Biochemist: The target is a YraN family protein from Litorivivens sp., possibly just one domain of it: MARKVRIISRNFRSRFGEIDLIGYHRQELVFFEVRFRRHQHYGGAAMSVDRRKQQRLLKTAQFYLTANPDAQTKPCRFDVLAITLDNSQLEYTWYKAAFTATDIYPDAF

The starting nanobody, numbered sequentially, is: EVQLVESGGGLVQAGESLRLSCAASGSLSNVDYVGWYRQPPGKQREGVAAIFGEYPRFYAESVKGRFAISKANAKNTVYLQMNSLRPEDTAVYYCKVRRGDSKYWGQGTQVTVSS

Predicted complex (target, then binder):
């Protein structure tokens, strides 16, 4: 994460799921879903996070914030970090705000 | 059943602040989310800010850094602090609560920002 992201937690777990990375980017608290991408095939929605996973990520983020008062008032977002192995080299694609809290409840907006 | 009543709207000049309140008739400590929404004149209702559970707070890009949502469970009240108001913030502002499959809306409060 050399793009000015300060990672503060890795593999944070709750009863509802796990968040792969948690960090700060600028003034936002970012919850990362890390996806390993098969470098020869994209199945249309390969980078999307399904609604059930989104709900579990939200619940797990809530547990994290309960334990971390300094982060409780920060604006939050959910990102996807896609990792592809290409000729023995790791490549990273960063999808910022890959889904929002309102995507988790489609009738919220 | 939860009833929601918004207050704190009014007419202000650009650059001023307002604080909206949403009083709930029941507990807000066991809800999926609370949020503020707005409907500008002639436009569809849009989300402004939300708290999911107790902590993660999300904001529309247009209000980040200017608006702050908060929830006081002891008072069954949700707040929206609106700073540096602009004419494009003019809208009817609504409070919403979701608990399970149930969604509750307030009747709205008018915010008008003159240039």

All structures and binding outcomes here are computed predictions, and none comes from an assay.

Round one changes the nanobody's CDR3, with D to S at position 101 and S to T at position 102. What is the expected effect on binding?

Structural biologist: Essentially none is expected. Neither position keeps a steady contact with the target, before or after. The starting design remains the incumbent, our best so far.

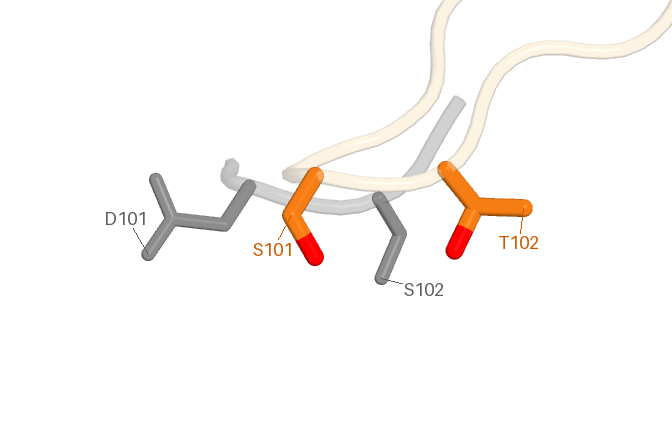
D to S at 101 and S to T at 102, with old side chains gray and new ones orange; target residues, blue in these close-ups, are too distant to appear. Each close-up shows one of several predicted models, with close polar atoms joined by dashes; the text goes by what most predictions agree on, which may be fewer bonds.

Biochemist: Is G to L at position 53, in CDR2, a stronger or weaker binder than the incumbent?

Structural biologist: Predicted to be much stronger, so it becomes the incumbent. Glycine only grazes the target's Q62, whereas leucine rests against L58, K59 and Q62, plausibly covering bare helix surface with nonpolar bulk. The backbone hydrogen bond to Q62 shifts from the nanobody's F52 to its E54, and its R57 gains one to the target's Q72 backbone.

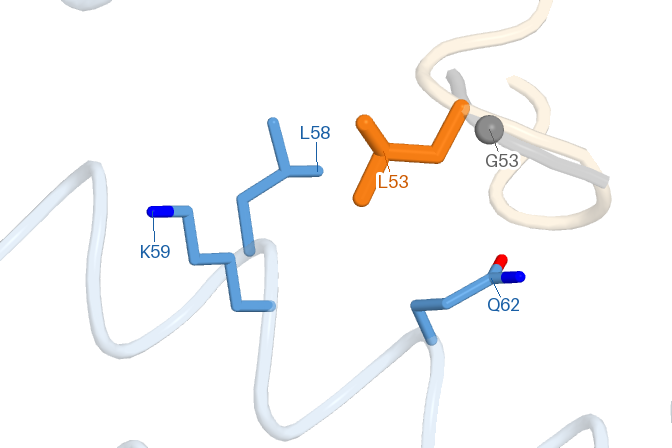
G to L at 53, with target L58, K59 and Q62.

Biochemist: Judge F to Y at position 52 with P to V at position 56, both in CDR2. Does binding drop?

Structural biologist: No, it climbs in the prediction, and both carry forward. Tyrosine keeps phenylalanine's packing on target L58, A101, Y105 and A108 and adds a hydrogen bond to the F109 backbone. Valine keeps proline's contacts with target L58, Q62 and L65 and also reaches A61, C76 and F78, a largely nonpolar patch. The nanobody's Y37 loses hold of A108. Either mutation could account for the gain.

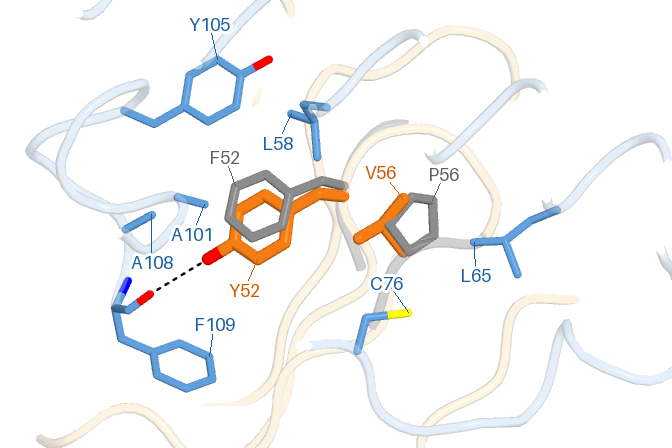
F to Y at 52 and P to V at 56, with target L58, L65, C76, A101, Y105, A108 and F109.

Biochemist: What should we expect from Y to P at position 59, in CDR2?

Structural biologist: Binding is expected to diminish sharply, so the incumbent stays. Tyrosine lies against the target's P75, while the proline variant cannot be placed on the target with confidence. Proline removes the aromatic ring and constrains the backbone, which may distort this stretch of CDR2.

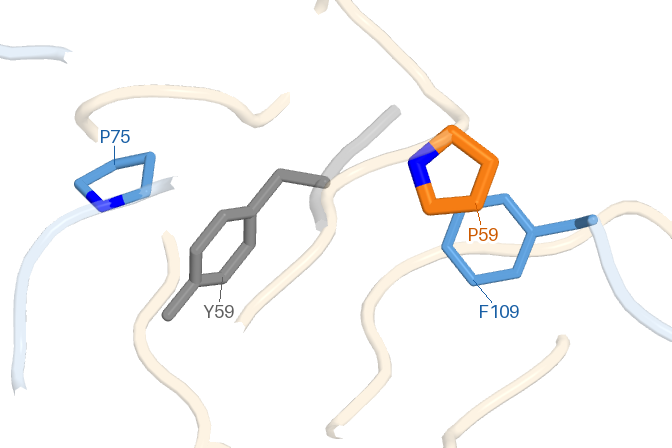
Y to P at 59, overlaid on the earlier design's pose, with target P75 and F109.

Biochemist: Is Y to W at position 52 stronger or weaker?

Structural biologist: Weaker, as modelled, so tyrosine stays. Tryptophan retains the packing and adds target I104, but gives up the hydrogen bond to the F109 backbone. The nanobody's Y37 and F58 pick up F109, and F58 leaves T100. That reshuffling suggests the larger ring is awkward to accommodate.

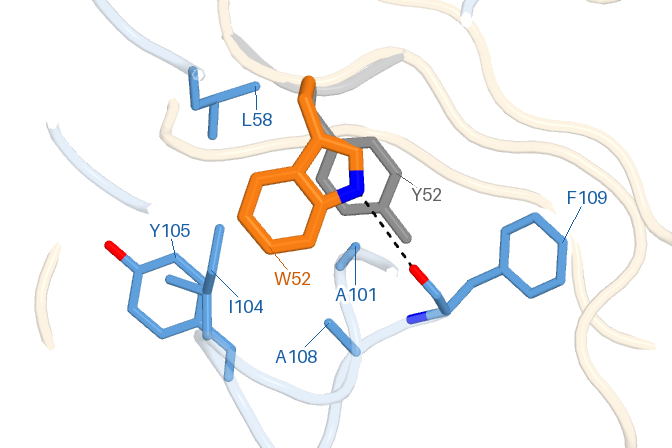
Y to W at 52, with target L58, A101, I104, Y105, A108 and F109.

Biochemist: Take R to K at position 57, in CDR2. Does binding drop?

Structural biologist: No, predicted binding holds steady, and the incumbent keeps arginine. Lysine loses the contact with target T73 but preserves the hydrogen bond to the Q72 backbone and the main-chain pairing with C76. The T73 contact seems dispensable.

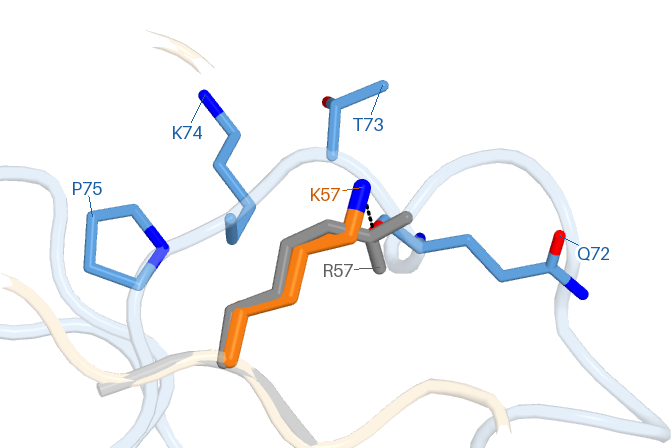
R to K at 57, with target Q72, T73, K74 and P75.

Biochemist: What is the expected effect of A to L at position 50, in CDR2?

Structural biologist: It is expected to diminish binding and is set aside. Alanine touches target F109, and leucine adds A108. However, the nanobody's Y37 loses F109, and its Y52 loses A101 and A108. Leucine probably crowds its neighbors off the target.

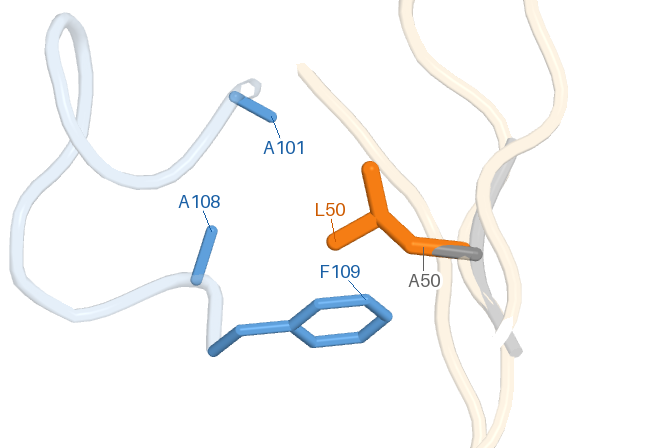
A to L at 50, with target A101, A108 and F109.

Biochemist: Does R to K at position 98, in CDR3, make a stronger or weaker binder?

Structural biologist: Weaker by prediction, so arginine stays. Arginine lies against target Y105 and D107 and forms a salt bridge with D107, which lysine hardly reaches. The nanobody also loses K96's salt bridge to D107 and Y52's hydrogen bond to F109. The cost may come from that wider disturbance.

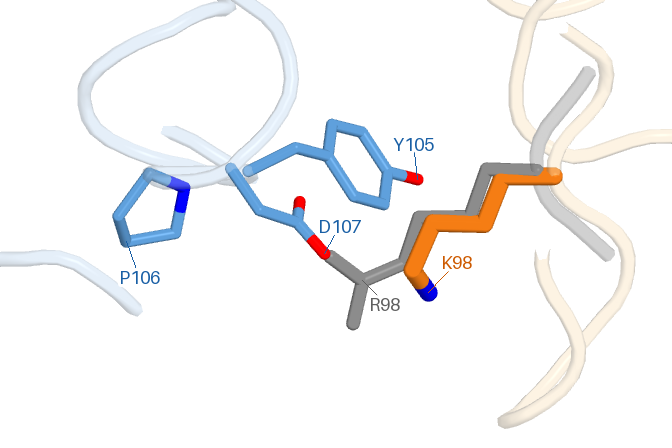
R to K at 98, with target Y105, P106 and D107.

Biochemist: Judge Y to L at position 52. Does binding drop?

Structural biologist: No, computed binding climbs, giving a new incumbent. Leucine gives up target A108 and the hydrogen bond to F109, keeps L58, A101 and Y105, and adds I104. The nanobody's Y37 trades F109 for packing and a hydrogen bond at A108, while its F58 picks up F109. A compact nonpolar side chain seems to fit this hydrophobic site better than a ring.

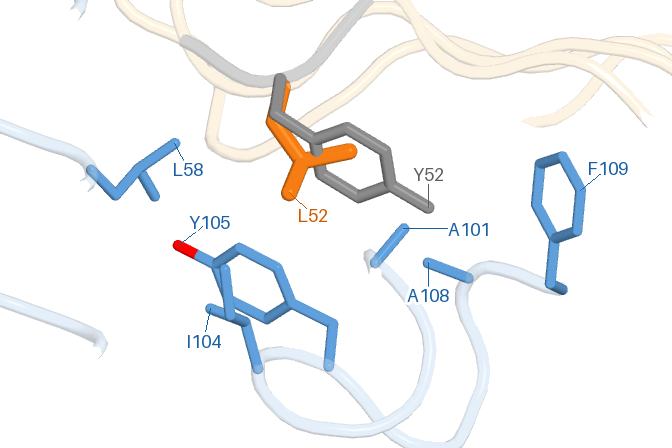
Y to L at 52, with target L58, A101, I104, Y105, A108 and F109.

Biochemist: What do you expect from A to V at position 50 together with R to K at position 57?

Structural biologist: The pair is expected to enhance binding, and both carry forward. Valine touches target F109, as alanine does. Lysine again sheds T73 and keeps the bonds to Q72 and C76. Lysine alone is neutral in an earlier background, which hints that valine fills space without leucine's crowding, but valine is not tried alone and no new contact explains the gain.

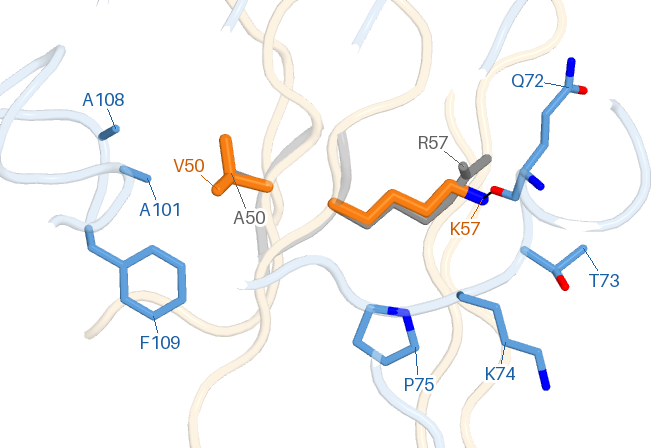
A to V at 50 and R to K at 57, with target Q72, T73, K74, P75, A101, A108 and F109.

Biochemist: Is K to N at position 57 with F to Y at position 58, also in CDR2, stronger or weaker?

Structural biologist: Predicted weaker, so neither is kept. Asparagine retains lysine's bonds and adds one to the target's K74 backbone. Tyrosine keeps phenylalanine's packing on target F78, T100 and A101 and adds F109. Yet the nanobody's L52 loses I104, and its Y55 loses a backbone hydrogen bond to Q62. The loop may shift unfavorably, though neither mutation can be singled out.

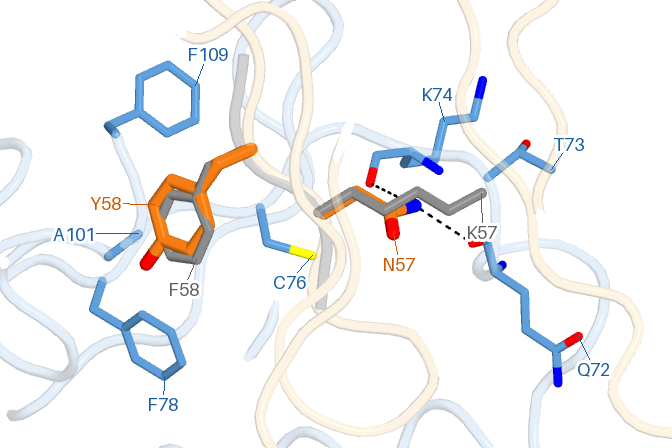
K to N at 57 and F to Y at 58, with target Q72, T73, K74, C76, F78, A101 and F109.

Biochemist: Take R to F at position 98. Does binding drop?

Structural biologist: No, it holds steady in the model, and the incumbent stands. Phenylalanine keeps the packing on target Y105 but cannot form the salt bridge to D107. The nanobody's Y33 also loses packing and a hydrogen bond at D107, and its L52 loses I104, all at little apparent cost.

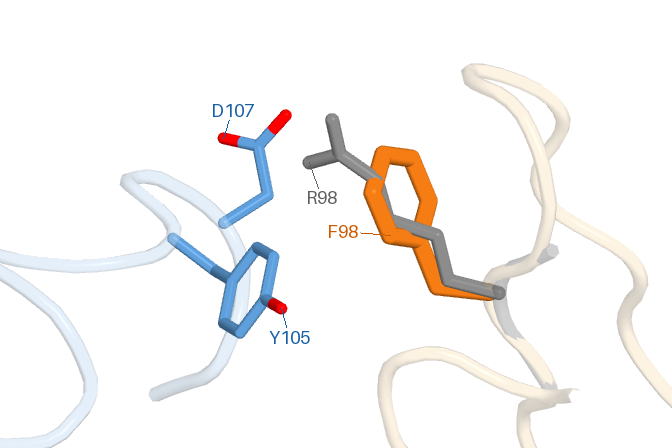
R to F at 98, with target Y105 and D107.

Biochemist: And the expected effect of R to N at position 98?

Structural biologist: No real effect is expected, so arginine remains. Asparagine has no steady contact with target Y105, D107 or anything else. The nanobody's A60 gains F109 while its L52 loses I104. Arginine's own contacts thus look dispensable here, so their loss is a poor explanation for the earlier lysine result.

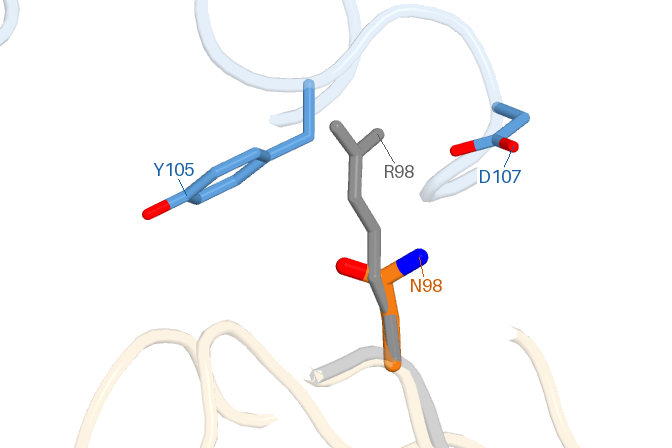
R to N at 98, with target Y105 and D107.

Biochemist: Is Y to L at position 33, in CDR1, stronger or weaker?

Structural biologist: Neither, it is predicted about on par, and tyrosine stays. Tyrosine sits against target Y105, D107 and A108 and hydrogen-bonds to D107's side chain and backbone. Leucine keeps only Y105 and A108, and the nanobody's K103 loses its salt bridge to D107. Nonpolar packing appears sufficient at this position.

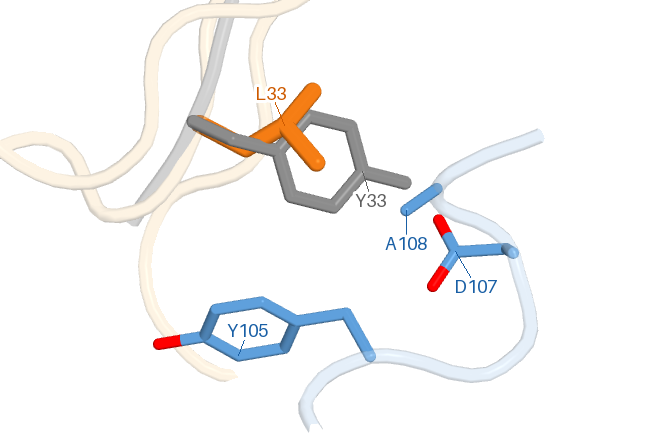
Y to L at 33, with target Y105, D107 and A108.

Biochemist: Judge L to M at position 53. Does binding drop?

Structural biologist: No, modelled binding holds steady, and leucine is retained. Methionine covers the same target residues, L58, K59 and Q62, so nonpolar bulk probably matters more than exact shape.

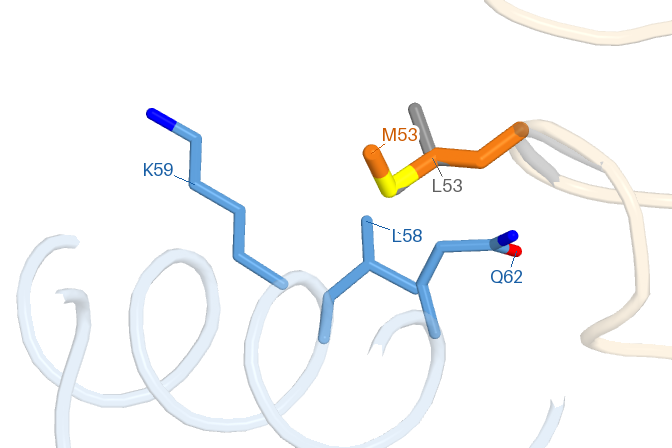
L to M at 53, with target L58, K59 and Q62.

Biochemist: What is the expected effect of Y to D at position 33?

Structural biologist: It is expected to diminish binding greatly, so the incumbent stays. Of tyrosine's partners, aspartate keeps only target A108. The nanobody's Y37 gains F109, but its D32 loses Y105, L52 loses I104, and K96 loses the salt bridge to D107. Unlike leucine, aspartate abandons Y105 and brings negative charge near the target's D107, which likely repels it.

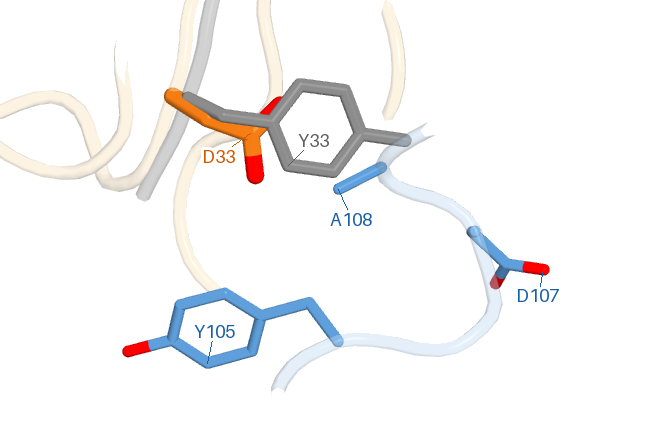
Y to D at 33, with target Y105, D107 and A108.

Biochemist: Is L to F at position 52 stronger or weaker?

Structural biologist: Weaker in the prediction, so leucine stays. Phenylalanine touches target L58, A101, I104 and Y105, as leucine does, and adds A108. Those contacts don't explain the decline, but it fits the idea that rings suit this site less well.

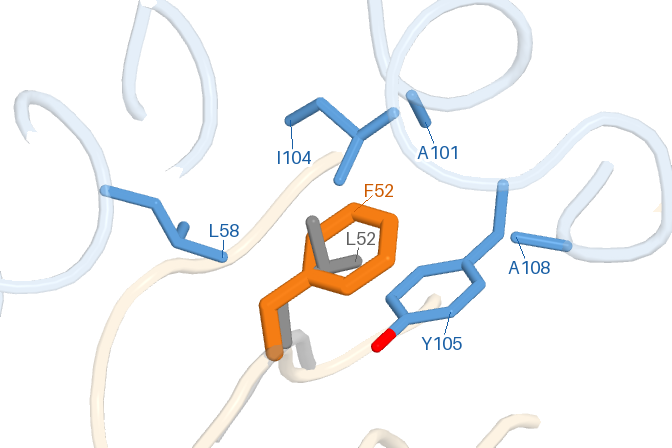
L to F at 52, with target L58, A101, I104, Y105 and A108.

Biochemist: Judge L to D at position 53 with R to L at position 98. Does binding drop?

Structural biologist: Yes, predicted binding drops steeply, and neither is kept. No reliable pose emerges, so there are no new contacts to compare with L53's on the target helix or R98's on Y105 and D107. Since position 98 tolerates phenylalanine and asparagine, I suspect the charge replacing nonpolar bulk at 53, but the pair cannot establish that.

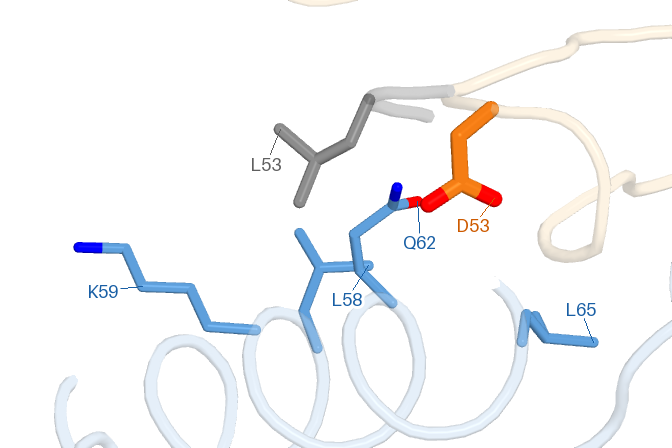
L to D at 53, overlaid on the earlier design's pose, with target L58, K59, Q62 and L65.

Biochemist: Which design is best overall?

Structural biologist: The incumbent from round ten, with a confidently modelled interface and far better predicted binding than the start. It carries A to V at 50, F to L at 52, G to L at 53, P to V at 56 and R to K at 57: EVQLVESGGGLVQAGESLRLSCAASGSLSNVDYVGWYRQPPGKQREGVAVILLEYVKFYAESVKGRFAISKANAKNTVYLQMNSLRPEDTAVYYCKVRRGDSKYWGQGTQVTVSS

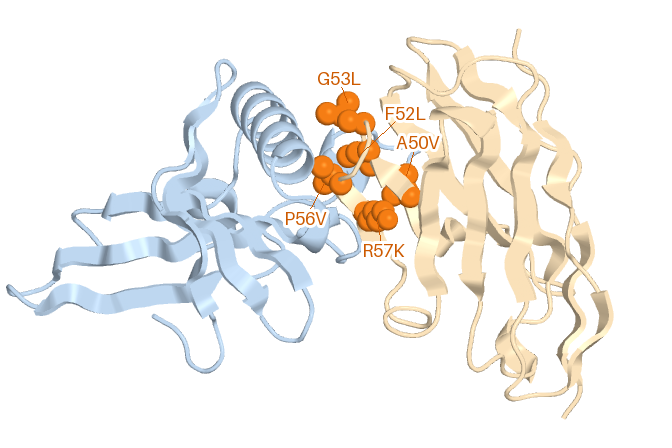
The whole final complex, target pale blue and nanobody pale orange, with side chains that differ from the start as orange spheres.

Biochemist: What does this target want from a binder?

Structural biologist: The predictions favor well-fitted nonpolar side chains in CDR2. Nanobody position 53 wants leucine or methionine against target L58, K59 and Q62. Position 52 prefers leucine to aromatics amid L58, A101, I104 and Y105. Valines at 56, against C76 and F78, and at 50, against F109, belong to the best design, though each arrives with another mutation. Position 57 takes arginine or lysine, its backbone paired with target C76, while the nanobody's Y55, F58 and Y59 lie on the surrounding surface.

In CDR1, position 33 favors tyrosine or leucine against target Y105 and A108. The nanobody's K96, R98 and K103 form salt bridges with target D107, although those from 98 and 103 each seem expendable.

The predictions argue against proline at 59, aspartate at 33 and probably at 53, leucine at 50, tryptophan at 52 and, in the background tried, lysine at 98. An added contact is a poor guide when the new side chain unsettles its neighbors.